An aspartate sits in a short helix on the surface of a Rib/alpha-like domain-containing protein from Ligilactobacillus agilis, with a threonine-rich strand and a lysine-bearing loop just along the chain. This protein is our target, and the binder is a 65-residue miniprotein with three helices. Every structure and binding effect described here comes from computation rather than experiment.

The target sequence: DENGKTQADKNDAKATDGLTTDLNKVPAAKDSVTVTDPDKKPVTDFEANWTKEPDVSKPGKSTGTVEITYPDGSKETVEVPVTVRDENGKTQADKNDAKATDGLTTDLNKVPAAKDSVTVTDPDKK

The starting binder: SRERAEAMKELVRFLLSLVKRPQDRAMLRIILEYLQANEGKEISEADWREIYKVAGEIVERFLAQ

The two are predicted to dock like this:
């Protein structure tokens, strides 16, 4: 921009780490990439489309390609590895999720930040 | 603000042990790395508001599944 760089040049676009999906379900392209600006802040104002969908018809790893289009018209592509879950929909992490949900509720009660964020009463917020 | 940053980092680390949705995990990692990169620096209230919004949406989504 100031140095002649586009948003694609300045921002850091990466495949979503640890992307998994259910058998026969192609993840949304926008969920399959993450973008940060030079200050490491999340960037969400972009469009994303699969130019090559991953193969989700078999369990295991496959790779797709996402094209990101930024508001300034610049584009970049990201190779996205996807792990497709088996027909039971299970990974080891899924089993652990069932055990830990009670702990999450307790910790959320201790963290006023999430509640404060939701209940901020600034009249400018709509 | 140092206390707030430490509390948010602790929450994010805890959420990373539980949340499975990949986009939510990725956003949690981004928040954590941002807070780590800005230790000792003032984070604006506007940036805090954005951080809380993102984290809160992730929590709501996790609890609704």

At the outset, binder R21 forms a salt bridge with that aspartate, target D31, and binder R29 forms another with D17. The binder's second helix lays M27, I30 and Y34 along the target's stretch from T34 to P42, while its outer helices bring hydrophobic side chains against L104, L108 and V111. Each design makes one or more swaps in the best binder so far, the template, and is compared with it.

The first design, R21Q+P22N, is predicted to impair binding. Glutamine lacks the charge that pairs binder R21 with target D31, and asparagine replaces a proline that skims the T16 to T20 loop and may help start the second helix. Either could matter, but the model cannot place this binder reliably.

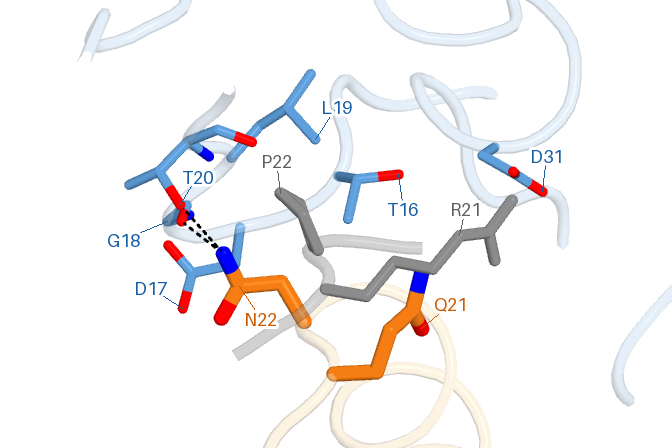
R21Q+P22N beside target T16 to T20 and D31, with old side chains gray, new ones orange and target residues blue. Here and below, any dashes link polar atoms that lie close in one sampled model; the description keeps to bonds found in a majority of the models.

L18M+I30M is predicted to be neutral. The binder shifts, and M18 gives up the leucine's contact with target A100. M30 covers T34, T36 and P42 just as isoleucine does, suggesting that this patch accepts more than one hydrophobic shape.

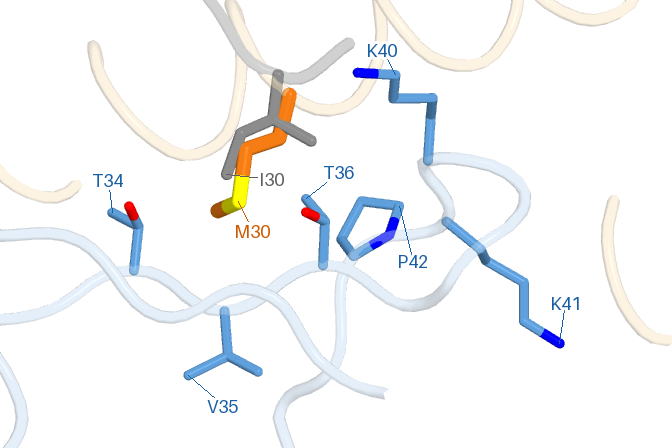
I30M with target T34, T36 and P42.

With R21Q+Y34R, predicted binding is weaker, and the pose is uncertain. Besides removing the charge facing target D31, this design puts an arginine where tyrosine lies against K40 and K41. Repulsion from those lysines is plausible, though the two swaps cannot be separated.

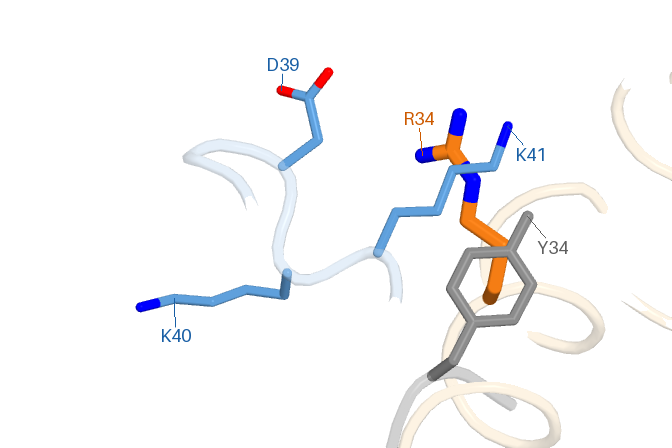
Y34R near target D39, K40 and K41.

L63R leaves predicted binding about where it was. The leucine rests on target L104, whereas the arginine finds no lasting partner. As the binder shifts, its P22 settles against target G18, so the contact with L104 appears expendable.

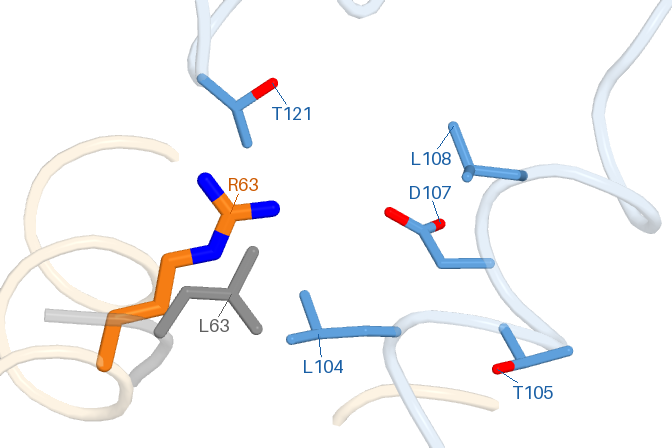
L63R near target L104, D107 and L108.

F14E+E42S+E45D is computed to make little difference. Binder position 14 trades packing on target L104 and D107 for a salt bridge with K110 in an adjusted pose, perhaps an even exchange. Positions 42 and 45 have no steady target contact before or after.

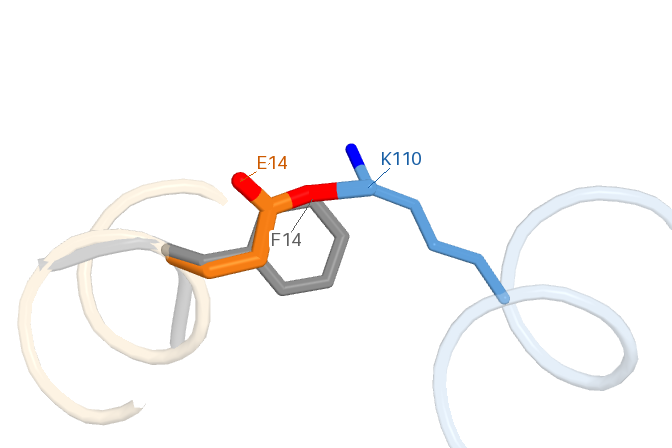
F14E and target K110, with the old binder laid onto the new pose.

R29F is also predicted to be neutral. The salt bridge to target D17 disappears, and the phenylalanine picks up nothing in its place. Exposed ion pairs often contribute little because water competes for both charges, which may be the case here.

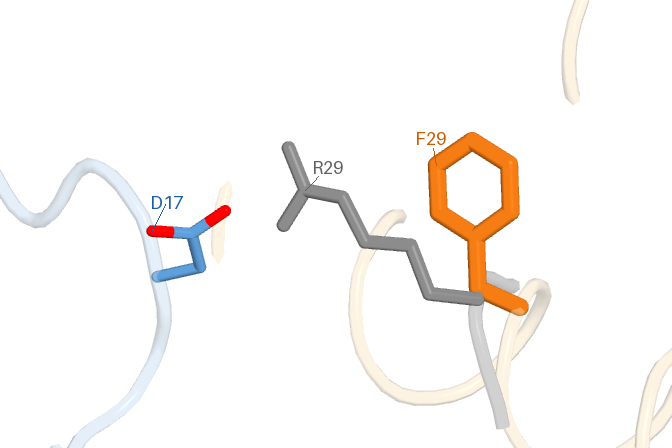
R29F and target D17.

P22G+A26L is computed to be unfavorable, with no dependable pose. Binder P22 brushes the target's T16 to T20 loop, and A26 lies just off T16 and T34. Glycine could loosen the start of the helix, or leucine could crowd a space that suits alanine.

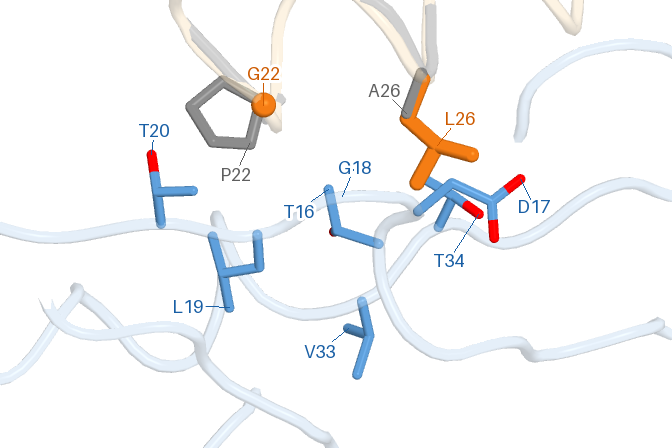
P22G+A26L laid onto the template's pose, near target T16 to T20, V33 and T34.

For F14H+Y52H+K53E, predicted binding is essentially unchanged. In a shifted pose, binder H14 hydrogen-bonds to target D107 and the backbone of A100 while keeping contact with L104. H52 reaches L108, V111 and A113, which the tyrosine does not, and position 53 stays out of contact. A busier interface is not necessarily a better one.

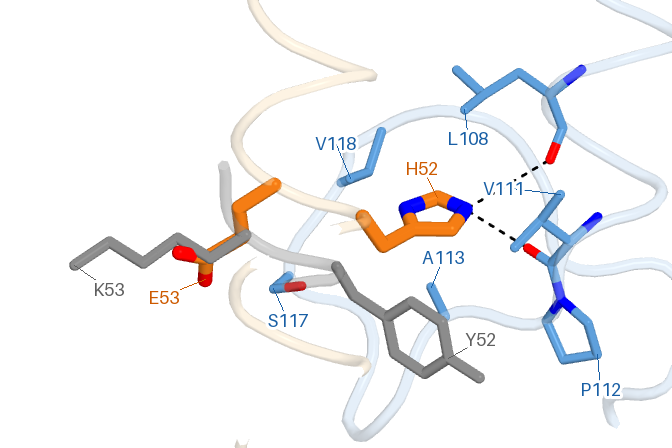
Y52H+K53E near target L108, V111 and A113.

R21D+A26N+Y52I is predicted to be deleterious. Aspartate puts a negative charge where the binder faces target D31, a likely source of repulsion. The design also enlarges the alanine near T16 and T34 and changes a tyrosine with no steady contact. Without a trustworthy pose, the cause stays open.

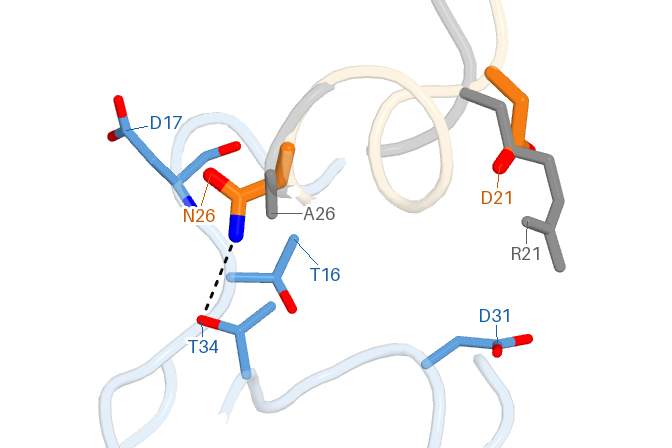
R21D+A26N with target T16, D17, D31 and T34.

M27N is predicted to improve binding by a large margin. Asparagine packs on target P42 as methionine does, but the binder repositions. Its Q23 gains a hydrogen bond to the backbone of V33, its I30 leaves T34 and reaches K41, and its I31 meets P42. The R29 salt bridge to D17 is lost. A shorter side chain may let the second helix seat more comfortably. This design becomes the template.

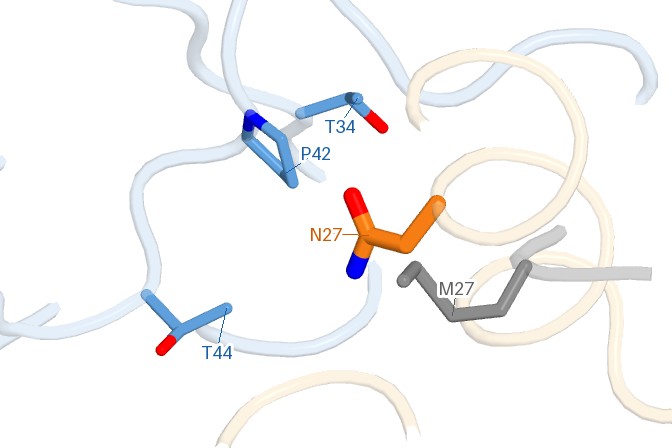
M27N with target T34, P42 and T44.

With E3R, predicted binding is much weaker, and the model no longer settles on a pose. The glutamate, near the binder's N terminus, has no steady target contact, so the contacts do not explain the drop.

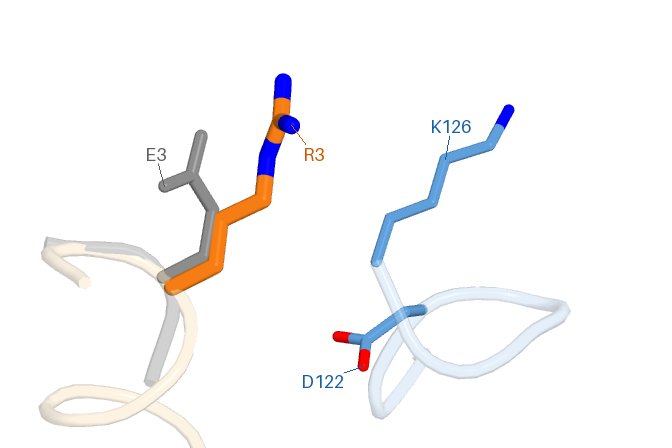
E3R laid onto the template's pose, near target D122 and K126.

E3R+K20E+Q23N is computed to be favorable. Binder positions 3 and 20 have no steady target contact before or after. Like the glutamine, N23 hydrogen-bonds to target T16 and the backbone of V33 and packs on D31, but its other backbone bond moves from K30 to D31. An amide suits such a spot because it can both donate and accept hydrogen bonds. The pose shift also draws binder E50 away from the like-charged target D37. No single swap can claim the gain, and E3R evidently depends on its context. All three enter the template.

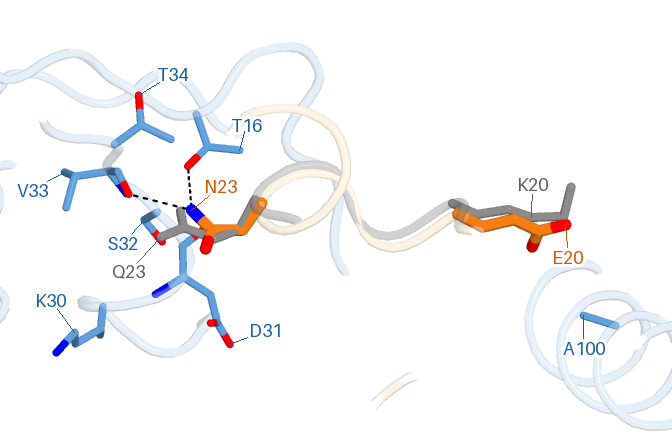
K20E+Q23N with target T16, K30 to T34, and A100.

Y34F+F62V+Q65M is predicted to impair binding. Without its hydroxyl, the ring at binder position 34 keeps target K41 but loses D39. Positions 62 and 65 give up their glancing contact with L104, and binder E50 returns to the vicinity of D37. Any of these could contribute.

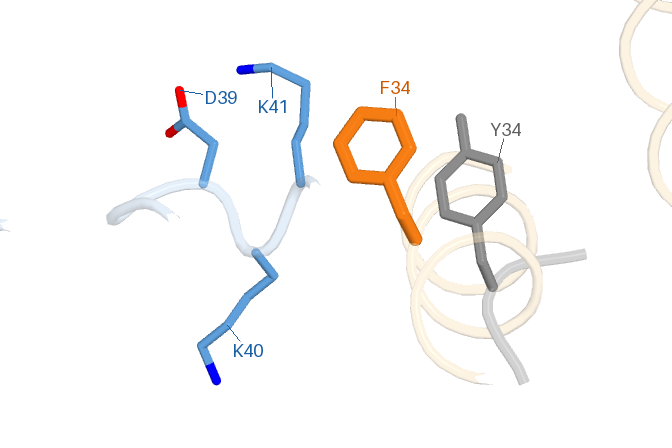
Y34F with target D39, K40 and K41.

Predicted binding is weaker for N23S+Y34F as well. Serine still touches target D31 but makes none of the asparagine's hydrogen bonds to T16 or the backbone, probably because it is too short. F34 keeps both D39 and K41 this time, and binder E50 again approaches D37. The lost bonds are a tempting explanation, but Y34F appears in both of these weaker designs.

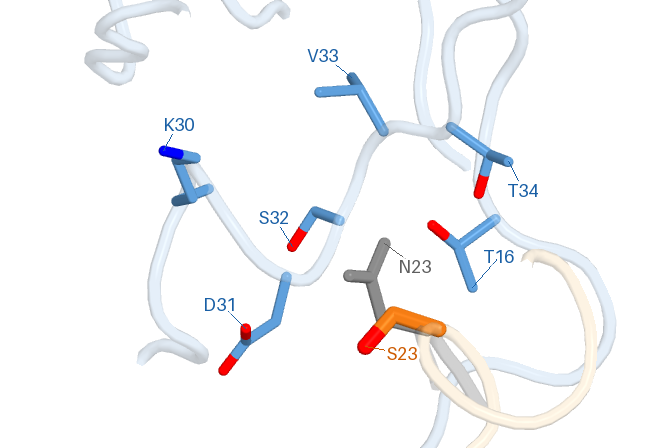
N23S with target T16 and K30 to T34.

R21E+N23K is predicted to be strongly deleterious, leaving no credible pose. Glutamate would face target D31 with the same charge. Lysine is long and can only donate hydrogen bonds, so it seems a poor substitute for the compact amide that links T16, D31 and V33.

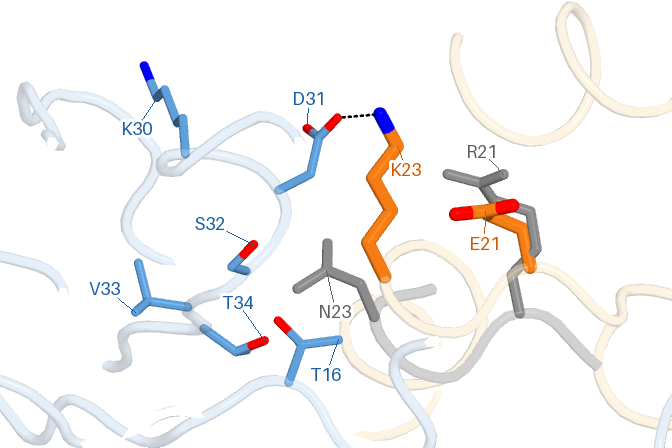
R21E+N23K with target T16 and K30 to T34.

R21L+D47S+V59I comes out neutral in the prediction. The binder loses its salt bridge to target D31 and its packing on V118. S47 replaces the aspartate's salt bridge to K41 with a hydrogen bond, while binder E50 takes over the ion pairing, despite sitting near D37. R21 is therefore replaceable in this setting, and the earlier losses involving it may owe more to introduced negative charge or to the accompanying swaps.

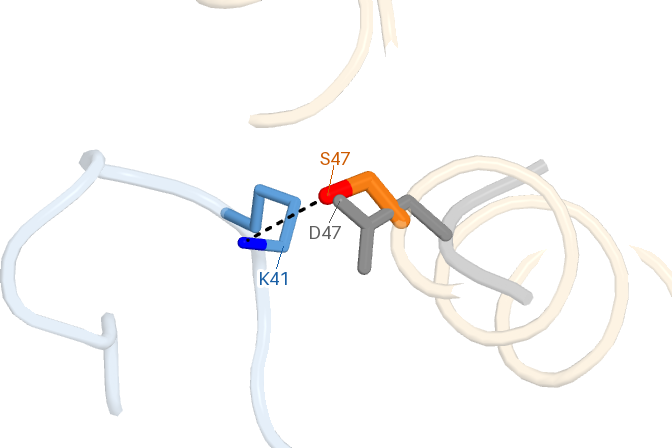
D47S and target K41.

F14L+L15M+Y34K is computed to be highly unfavorable, and its pose is unresolved. In the template, binder F14 rests on target V111, L15 has no steady contact, and Y34 lies against D39 and K41. Lysine at 34 removes the ring and brings positive charge toward the target's lysines, though the first-helix swaps may share the responsibility.

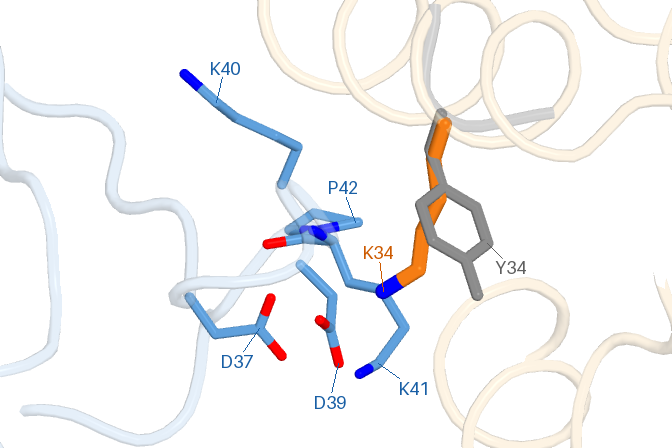
Y34K laid onto the template's pose, near target D37 and D39 to P42.

N27H+Y52F is predicted to be beneficial, and both swaps are kept. The asparagine only grazes target T34 and P42, and histidine extends that light touch to V33 and T44. At binder position 52, phenylalanine stays marginally in contact with D122 and leaves T121. The pose shifts and binder I31 comes off P42, so the contacts offer no clear reason for the gain.

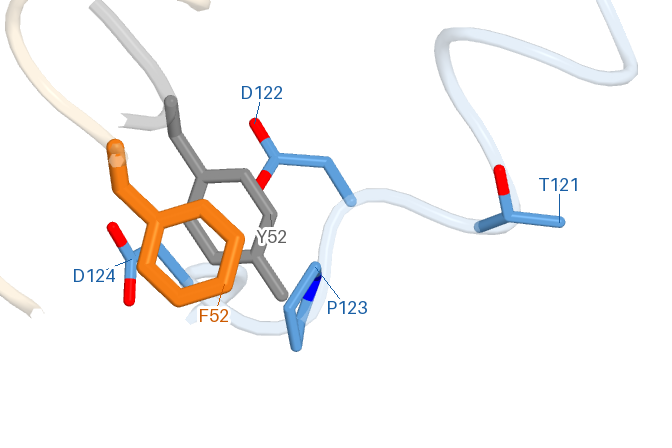
Y52F near target T121 to D124.

This last design is the best overall. It differs from the start by E3R+K20E+Q23N+M27H+Y52F, and its predicted binding is far stronger, with a confidently modelled interface.

The final binder: SRRRAEAMKELVRFLLSLVERPNDRAHLRIILEYLQANEGKEISEADWREIFKVAGEIVERFLAQ

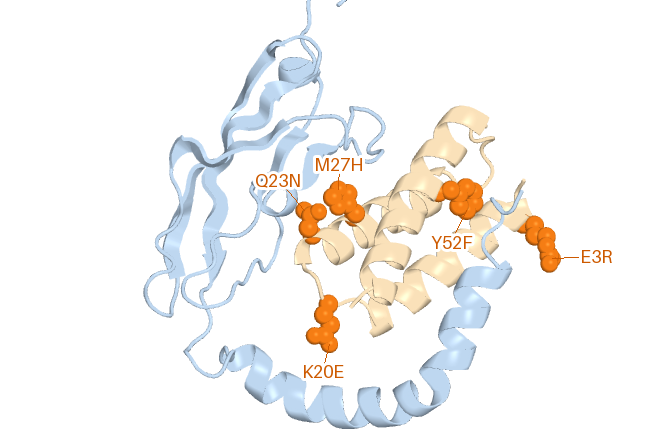
The final complex, with the target pale blue, the binder pale orange and side chains that differ from the start as orange spheres.

The predictions favor a binder anchored by its second helix. They support an amide at binder position 23, with asparagine bonding to target T16 and the backbone of D31 and V33, and a hydrophobic side chain at 30 covering T34, T36 and P42. Tyrosine at 34 lies against D39 and K41, with binder D47 also meeting K41. At 27, asparagine is much preferred to methionine, and histidine serves well alongside F52. Proline at 22 packs on G18 and L19, and R21 pairs with D31, although leucine is tolerated there in one combination.

On the outer helices, binder L11, F14, V59 and L63 rest on target A114, K115 and V118. These contacts move with the pose, and several swaps here are predicted to be neutral, so they seem less exacting.

The predictions argue against negative charge facing target D31, positive charge at binder position 34, serine or lysine at 23, and replacing P22 or enlarging A26. Each of those warnings comes from combined swaps, so they mark risks for this target without isolating the cause.